# Tuning an antibody against a Butyrivibrio helix-turn-helix domain

A phenylalanine projects from a helix of the target, an XRE-family DNA-binding transcriptional regulator from an unclassified Butyrivibrio. Leucines and acidic side chains lie nearby, and the binder facing them is an antibody Fv.

Target sequence: MKIDYVEVGKRIREFREKLDLTQEDLAFAIGTSAAYVSEMERAVKKPSLEKLYEMGEVLGVTVNDFIYPAAINDSIIAGLKSGLLKRISRYTLDEQSILLDNLDSIVNIVSTK

Starting heavy and light chains: VH: EVQLVESGGGLVQPGGSLRLSCAASGFSSLDKYYHWVRQAPGKGLEWVASINTEGDTTSYADSVKGRFTISADTSKNTAYLQMNSLRAEDTAVYYCARDLGLYLLYWGQGTLVTVSS VL: DIQMTQSPSSLSASVGDRVTITCRASQSTNKLYAWYQQKPGKAPKLLIYSLGKLASGVPSRFSGSRSGTDFTLTISSLQPEDFATYYCQQHRNGRFTFGQGTKVEIK

Folding the sequences together gives this model.
């Protein structure tokens, strides 16, 4: 399994633009520069797992939404829920609650497309 | 467990200076900035300045730019607001806040700054 | 810069009333917003954020919505603890903007 960072960058841009956020808005929210956001969207830089997670919180999507194709089935949905809980277990309960709130919002948006 | 404690407020004459501090505890890597938001007596909220926790990215409201300097000390989990050339209109309660993305989730109790002759 | 204009500036209402507060952005901006509640002598408290999510511990009688540049806070059945001042908030390019506030008073 290889991550397609060109697709990751396209999805960062797509999710950002759907919310009418500027690259500067997203950069502010994750504590970085607009240049860094531009480089990630253009696949000049590879975002770390931590940065994908932070962008997911801001954009209301999951790390898996950046990495995997948009097609979703019942087994993938179940695996994503379990995998997310394991990945966020290192964060505080308050942070986990906030992340889960954002996940519900974006899943609803994606499902209605 | 999450706490923000402001200090350094007081009475100062116009043209004077004060330094506010915001001591933070219980925060995680998701909280990227310190923010100062002020509220003049009987008035609304006004954002003043923001700095990232690394201390290298700042933004300021136009009303304070050139007079106020925000800084951060990562080793002490503390942000500072250096206020110079103070004016009567700077009289306010100054809140420290911490972000969640584009929102202000955690707020301190506020510290009063009074600029008066 | 984005300016946020709230209406009304104040209102009087009774317990059980439906209350609606509107905030208008001066120009097109992003779809994310926040609402804060502030009681006298206290710091503001986040109520609504993102696309209308309730902050932790906020009762379901609070809701938020957006239509174009208009952002609305609704309290479906006003309770005694809801008498407070409410602020909307927008963020653009590293700058935060608040509405001027709406004071909700007991009739």
């Amino acid at each position: 399994m290889k991550i397609d960072y060109v697709e990751v960058g396209k999805r960062i841009r797509e999710f950002r633009e759907k919310l009418d956020l500027t690259q500067e808005d997203l950069a502010f929210a994750i504590g970085t520069s607009a240049a860094y956001v531009s480089e990630m969207e253009r696949a000049v830089k590879k975002p770390s797992l931590e940065k994908l997670y932070e962008m997911g919180e801001v954009l209301g999507v999951t790390v898996n939404d950046f990495i995997y194709p948009a097609a979703i089935n019942d087994s993938i949905i179940a695996g994503l829920k379990s995998g997310l809980l394991k990945r966020i277990s290192r964060y505080t309960l308050d942070e986990q609650s906030i992340l889960l709130d954002n996940l519900d919002s974006i899943v609803n948006i994606v499902s209605t497309k | 467990e999450v706490q923000l404690v402001e200090s350094g407020g007081g009475l100062v004459q116009p043209g004077g200076s004060l330094r506010l501090s915001c001591a933070a505890s219980g925060f995680s890597s998701l909280d990227k900035y310190y923010h100062w938001v002020r509220q003049a007596p009987g008035k609304g909220l006004e954002w003043v300045a923001s700095i990232n926790t690394e201390g290298d990215t700042t933004s300021y409201a136009d009303s304070v730019k050139g007079r106020f300097t925000i800084s951060a000390d990562t080793s002490k989990n503390t942000a500072y607001l250096q206020m110079n050339s103070l004016r009567a209109e700077d009289t306010a309660v100054y809140y420290c806040a911490r972000d969640l993305g584009l929102y202000l989730l955690y707020w301190g109790q506020g510290t009063l700054v009074t600029v008066s002759s | 810069d984005i300016q946020m204009t709230q209406s009304p500036s104040s209102l009087s209402a009774s317990v059980g009333d439906r209350v609606t507060i509107t905030c208008r952005a001066s120009q097109s901006t992003n779809k994310l917003y926040a609402w804060y509640q502030q009681k006298p002598g206290k710091a503001p408290k986040l109520l609504i954020y993102s696309l209308g999510k309730l902050a932790s511990g906020v009762p379901s009688r609070f809701s938020g919505s957006r239509s174009g540049t208009d952002f609305t806070l609704t309290i479906s059945s006003l309770q005694p603890e809801d008498f407070a001042t409410y602020y909307c908030q927008q963020h653009r390019n590293g700058r935060f903007t608040f509405g001027q506030g709406t004071k909700v008073e007991i009739k």

The phenylalanine is Phe28. Numbering is sequential along each chain; antibody residues are marked heavy or light, and unmarked residues are the target's. However believable they seem, all structures and binding effects here are computed, not measured. Each round modifies the working design, the best so far.

## Phe28 and the leucine edge

What happens with heavy p.Leu30His, heavy p.Tyr33Met and light p.Asn30Asp? Heavy Leu30 rests against Tyr53 and Glu95, heavy Tyr33 touches Phe28 and Gly31 and hydrogen-bonds to the Phe28 backbone, and light Asn30 meets Asp20 and Leu21.

Predicted affinity decreases sharply, so the starting design stays. No reliable pose emerges, although an aspartate beside Asp20 could plausibly cause repulsion.

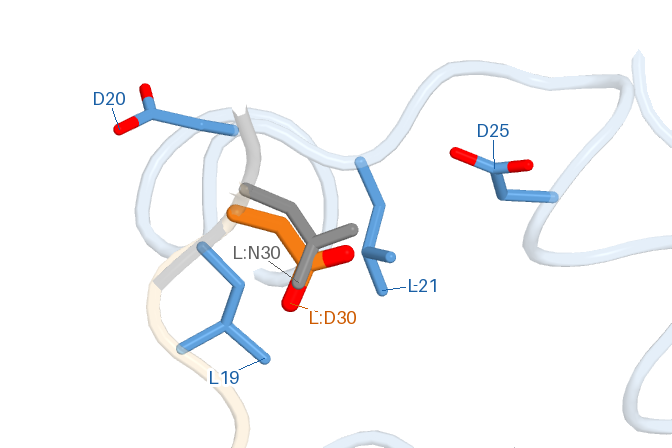
Light p.Asn30Asp is shown near Asp20 and Leu21, with the old side chain gray, the new one orange and target residues blue. The close-ups each come from a single predicted structure, whose polar contacts are dashed; the text follows the consensus of the predictions, so the two can differ.

How do heavy p.Tyr33Gln, p.Ser50Pro and p.Leu105Val fare? Heavy Tyr33 and heavy Ser50 both contact Phe28, while heavy Leu105 grazes Ile98.

Computed binding goes down, and the set is dropped. Heavy Gln33 and heavy Pro50 still meet Phe28, but the Gly31 contact disappears and light Asn93 loses Thr22 and Glu24. Glutamine keeps the backbone hydrogen bond, yet may cover less surface than a ring.

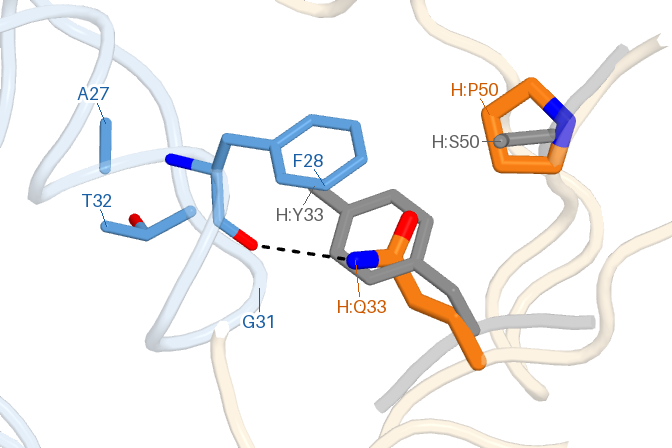
Heavy p.Tyr33Gln and p.Ser50Pro appear with Phe28 and Gly31.

What about heavy p.Tyr33Arg with light p.Leu51Asn and p.Arg92Lys? Heavy Tyr33 spans Phe28 and Gly31, light Leu51 touches Leu19, and light Arg92 bonds to the Asp20 backbone and forms a salt bridge with Asp25.

Predicted affinity decreases, leaving the working design unchanged. The pose shifts, heavy Arg33 misses Gly31, and light Asn51 still meets Leu19. Light Lys92 finds no stable partner, suggesting that arginine's broad, branched tip matters beyond its charge.

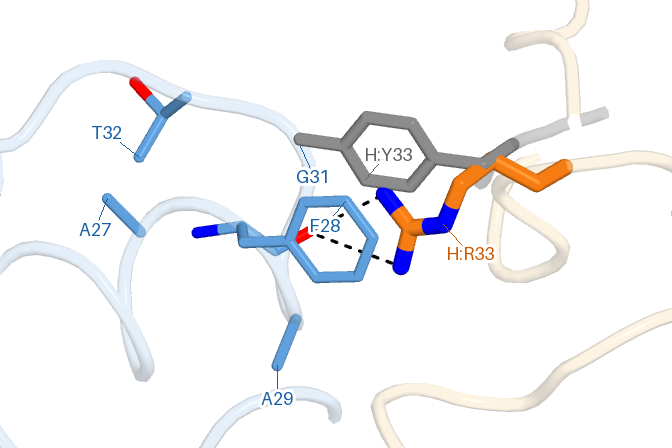
Heavy p.Tyr33Arg is drawn beside Phe28 and Gly31.

What follows from heavy p.Leu100Ala and light p.Asn30Ser? Heavy Leu100 leans on Ile98, and light Asn30 on Asp20 and Leu21.

Computed binding goes up, and both substitutions enter the working design. Heavy Ala100 has no lasting contact, and light Ser30 keeps only Leu21. The smaller side chains may let the antibody resettle, since the pose moves and light Arg92 now lies against Thr22 and Asp25.

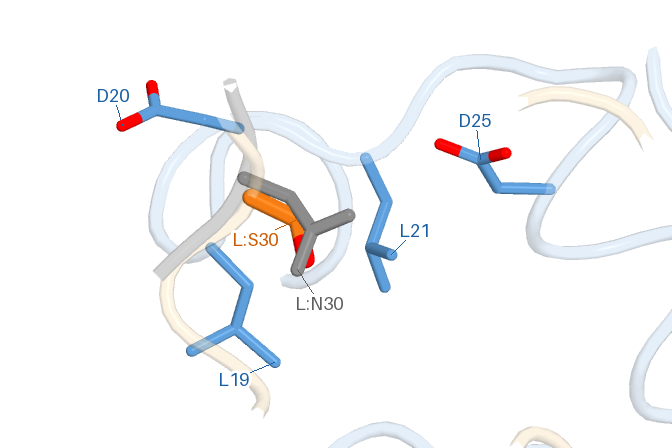
Light p.Asn30Ser sits near Asp20 and Leu21.

## The acidic flanks

How does the interface respond to heavy p.Lys32Tyr, heavy p.Leu102Ser and light p.His91Phe? Heavy Lys32 lies along Ile30 and Gly31 and pairs with Glu54, despite nearby Lys51. Heavy Leu102 covers Ala29, and light His91 touches Asp25 and Phe28.

Predicted affinity decreases steeply, and none is kept. Heavy Tyr32 replaces the salt bridge with a hydrogen bond, heavy Ser102 hardly reaches Ala29, and light Phe91 keeps the same neighbours. Losing both a charge pair and nonpolar cover is a likely cost.

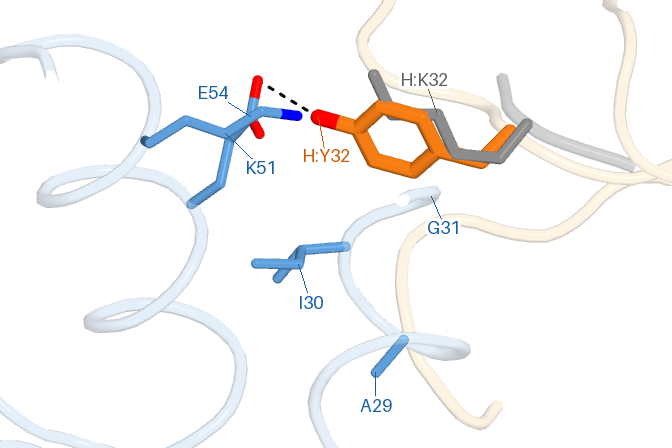
Heavy p.Lys32Tyr is shown with Ile30, Gly31, Lys51 and Glu54.

What is the effect of heavy p.Gly101Ser and light p.Arg92Thr? Heavy Gly101 skims Phe28 and Ala29, while light Arg92 engages Asp20, Thr22 and Asp25.

Computed binding goes down, so the pair is set aside. Heavy Ser101 makes only glancing contacts, and heavy His35 loses Phe28. Light Thr92 merely brushes Asp25, and the missing salt bridge and backbone bond probably contribute to the decline.

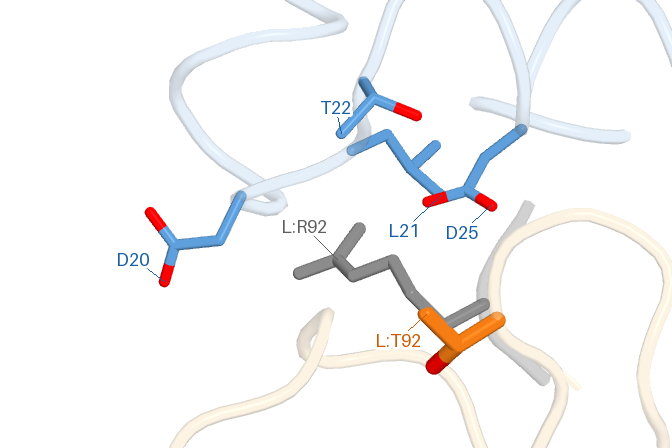
Light p.Arg92Thr faces Asp20, Thr22 and Asp25.

Where do heavy p.Lys32Gln, light p.Asn93Gln and light p.Gly94Ile lead? Heavy Lys32 pairs with Glu54, and light Gly94 grazes Phe28. Light Asn93 touches Glu24 and hydrogen-bonds to Thr22 and, through its backbone, to Asp25.

There is a large decrease in predicted affinity, and the working design stands. With no trustworthy pose, the cause is uncertain, though glutamine cannot supply the charge that complements Glu54.

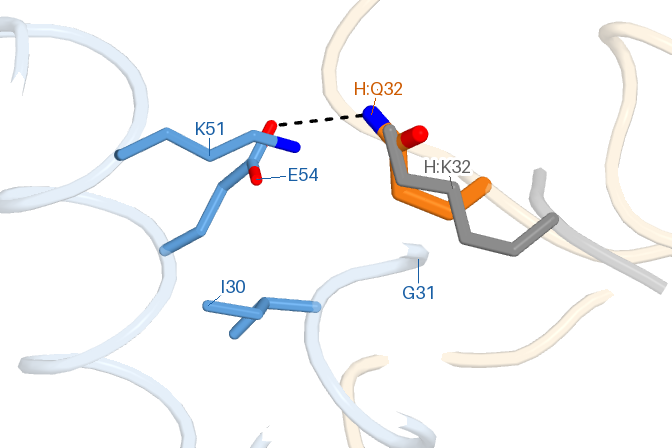
Heavy p.Lys32Gln is pictured near Lys51 and Glu54.

## The CDR3 loops and their neighbours

What do heavy p.Leu30Gly and light p.His91Leu do? Heavy Leu30 by now only brushes Glu54, and light His91 lies against Asp25 and Phe28.

Computed binding goes down, and neither carries forward. Heavy Gly30 makes no steady contact, and light Leu91 retains only Phe28. These small contact changes explain little; glycine might loosen the heavy-chain loop.

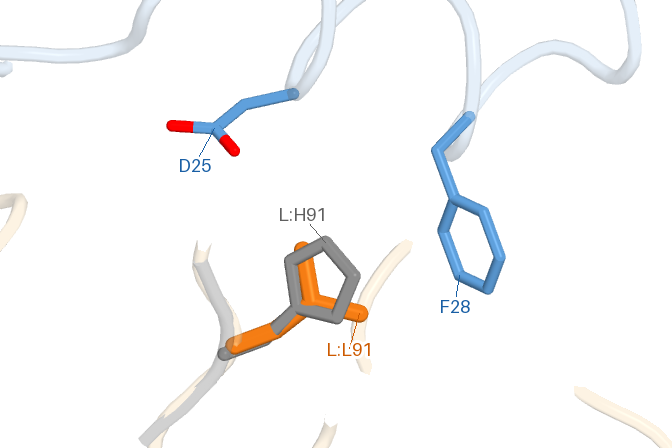
Light p.His91Leu appears beside Asp25 and Phe28.

How does heavy p.Gly101Tyr perform with light p.Asn93Ser and p.Gly94Arg? Heavy Gly101 skims Phe28 and Ala29, light Gly94 skims Phe28, and light Asn93 engages Thr22, Glu24 and Asp25.

Predicted affinity increases, and all three join the working design. Heavy Tyr101 reaches Glu54, Glu57 and Val58, while light Arg94 lies on Phe28 and forms a salt bridge with Glu24. Light Ser93 keeps just the backbone bond to Asp25, and heavy Leu102 gains Phe28. Filling the space beside both glycines plausibly outweighs the contacts lost.

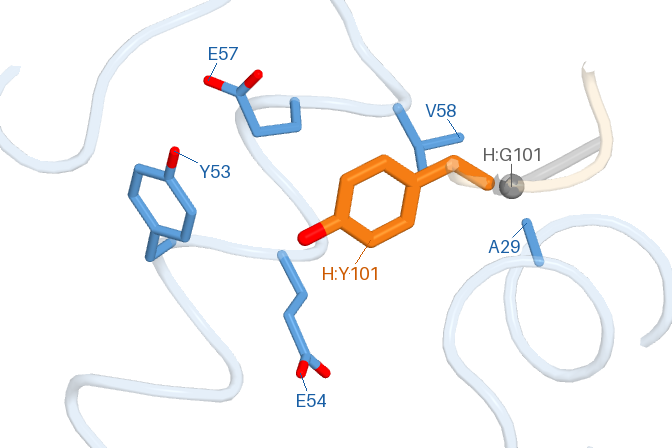
Heavy p.Gly101Tyr is drawn with Glu54, Glu57 and Val58.

What comes of heavy p.Tyr33Gly, heavy p.Tyr101Gln and light p.Leu51Met? Heavy Tyr33 covers Phe28 and Gly31, heavy Tyr101 covers Glu54, Glu57 and Val58, and light Leu51 meets Leu19.

The set is discarded because computed binding goes down. Heavy Gly33 loses its hold, whereas light Met51 keeps Leu19. Heavy Gln101 touches Ala29, Glu57 and Val58 and bonds to the Glu54 backbone, which apparently cannot make up for removing two rings.

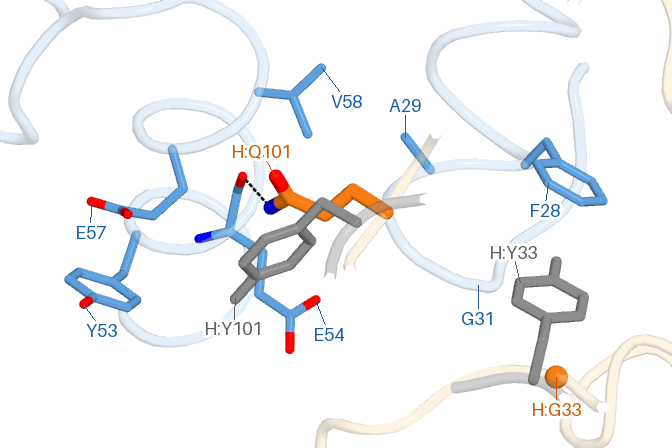
Heavy p.Tyr101Gln and p.Tyr33Gly are shown with Phe28, Gly31, Glu54, Glu57 and Val58.

What results from heavy p.Leu30Arg and light p.Lys31Asp? Heavy Leu30 grazes Glu54. Light Lys31 hydrogen-bonds to the Lys18 backbone, rests on Leu19 and shares a backbone bond with it.

Predicted affinity decreases greatly, so both are rejected. Heavy Arg30 finds no stable partner, light Asp31 loses the Lys18 bond, and light Leu32 leaves Leu19, although light Arg66 gains a salt bridge with Asp20. Aspartate cannot donate a side-chain hydrogen bond to a backbone carbonyl, which may be part of the cost.

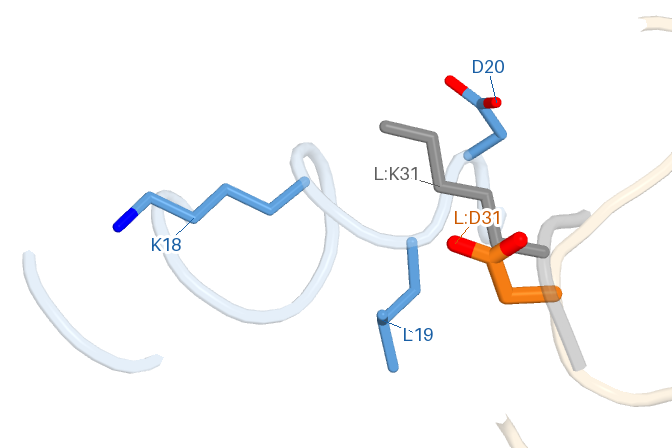
Light p.Lys31Asp lies near Lys18, Leu19 and Asp20.

How about heavy p.Leu102Arg with light p.Leu32Tyr and p.Arg94Pro? Heavy Leu102 sits on Phe28 and Ala29, light Leu32 on Leu19 and Leu21, and light Arg94 engages Glu24 and Phe28.

Computed binding goes far down, and the working design remains. No dependable pose is found. Charge or bulk on these nonpolar patches could interfere, as could proline's constraint on the loop.

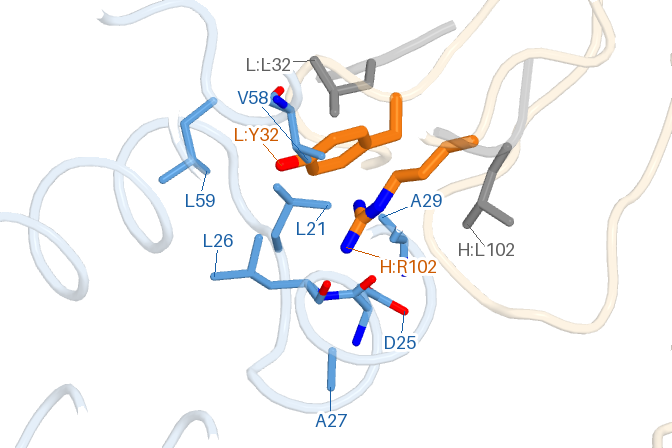
Heavy p.Leu102Arg and light p.Leu32Tyr are overlaid on the earlier design's pose, near Leu21, Ala29 and Val58.

What changes with heavy p.Leu104Phe, light p.His91Val and light p.Phe96Ile? Heavy Leu104 has no steady target contact, light His91 now only skims Asp25 and Phe28, and light Phe96 meets Phe28.

Predicted affinity increases, and the working design takes all three. Light Val91 and light Ile96 both nestle against Phe28, heavy Phe104 stays off the target, and light Arg94 trades its Glu24 salt bridge for simple contact. Compact, branched side chains may fit the ring better together, though the contacts alone do not explain the gain.

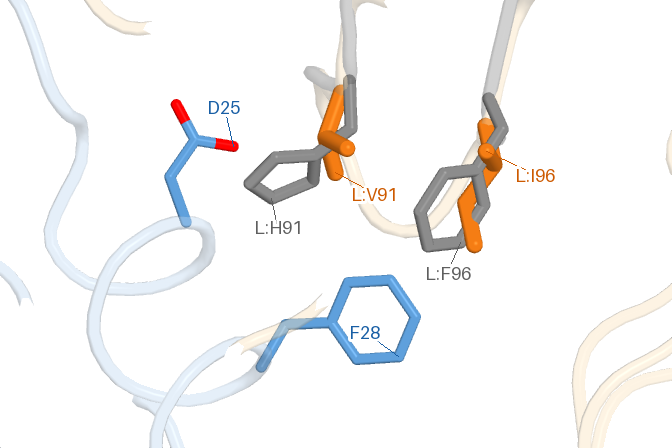
Light p.His91Val and p.Phe96Ile appear with Asp25 and Phe28.

What do heavy p.Tyr101Gln, light p.Ser93Asn and light p.Arg94Gly bring? Heavy Tyr101 spans Glu54, Glu57 and Val58, light Ser93 bonds through its backbone to Asp25, and light Arg94 touches Glu24 and Phe28.

Computed binding goes down markedly, and none is retained. Light Asn93 recovers Thr22 and Glu24, but light Gly94 scarcely reaches Phe28. Heavy Gln101 holds only Val58 and the Glu54 backbone. Broad surface coverage seems to count for more here than the added hydrogen bonds.

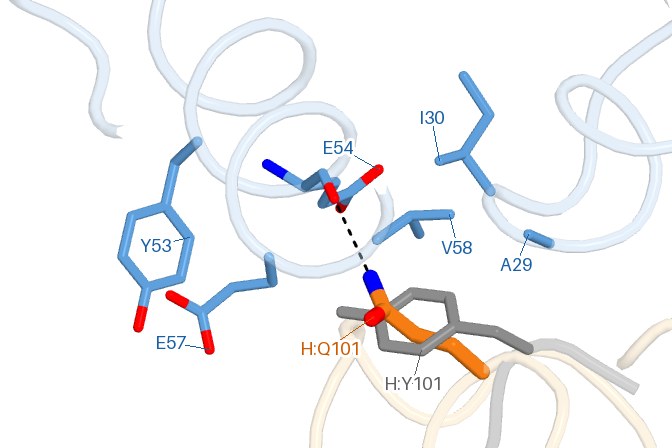
Heavy p.Tyr101Gln is set against Glu54, Glu57 and Val58.

How does the design take heavy p.Tyr101Arg, light p.Ser30Asp and light p.Ile96Phe? Heavy Tyr101 covers Glu54, Glu57 and Val58, light Ser30 touches Leu21, and light Ile96 meets Phe28.

Predicted affinity decreases substantially, and the working design is unchanged. Heavy Arg101 touches only Val58, pairing with neither glutamate, while light Phe96 still meets Phe28. Light Asp30 contacts Asp20 and Leu21 and sits close to Asp25; repulsion there may explain why light Arg92 loses its salt bridge.

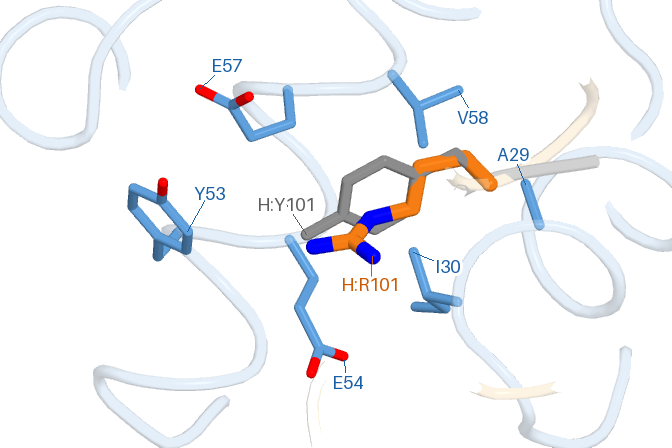
Heavy p.Tyr101Arg is shown near Glu54, Glu57 and Val58.

## The whole interface

The best design carries heavy p.Leu100Ala, p.Gly101Tyr and p.Leu104Phe, with light p.Asn30Ser, p.His91Val, p.Asn93Ser, p.Gly94Arg and p.Phe96Ile. Its interface is confidently modelled, and its predicted affinity is far above that of the start.

Final heavy and light chains: VH: EVQLVESGGGLVQPGGSLRLSCAASGFSSLDKYYHWVRQAPGKGLEWVASINTEGDTTSYADSVKGRFTISADTSKNTAYLQMNSLRAEDTAVYYCARDAYLYFLYWGQGTLVTVSS VL: DIQMTQSPSSLSASVGDRVTITCRASQSTSKLYAWYQQKPGKAPKLLIYSLGKLASGVPSRFSGSRSGTDFTLTISSLQPEDFATYYCQQVRSRRITFGQGTKVEIK

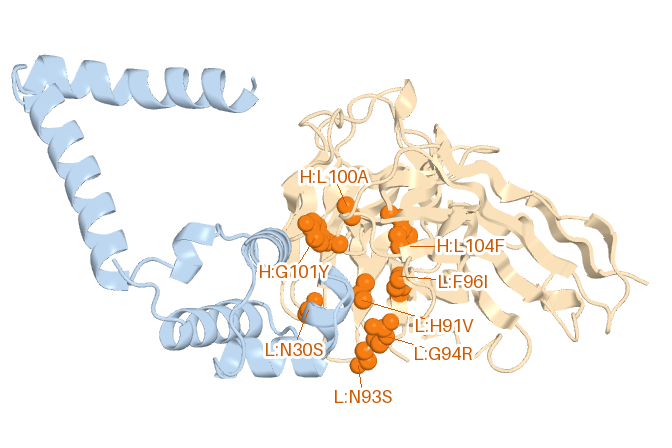
The final complex has the target in pale blue, the binder in pale orange and side chains that differ from the start as orange spheres.

Because no substitution is tested alone, each preference is an inference. The predictions favor enclosing Phe28 with tyrosine at heavy 33, leucine at heavy 102, branched nonpolar residues at light 91 and 96, and the long arm of arginine at light 94. They also favor tyrosine at heavy 101 across Glu54, Glu57 and Val58, and leucine at light 32 against Leu19 and Leu21.

Around that core, the favored designs place lysine at heavy 32 for Glu54, arginine at light 92 for Asp25 and the Asp20 backbone, and lysine at light 31 for the Lys18 backbone. Small, neutral serine suits light 30. The predictions argue against aspartate at light 30 or 31, removing either interface tyrosine, making heavy 102 polar, or assuming that any positive side chain near an acid will form a salt bridge.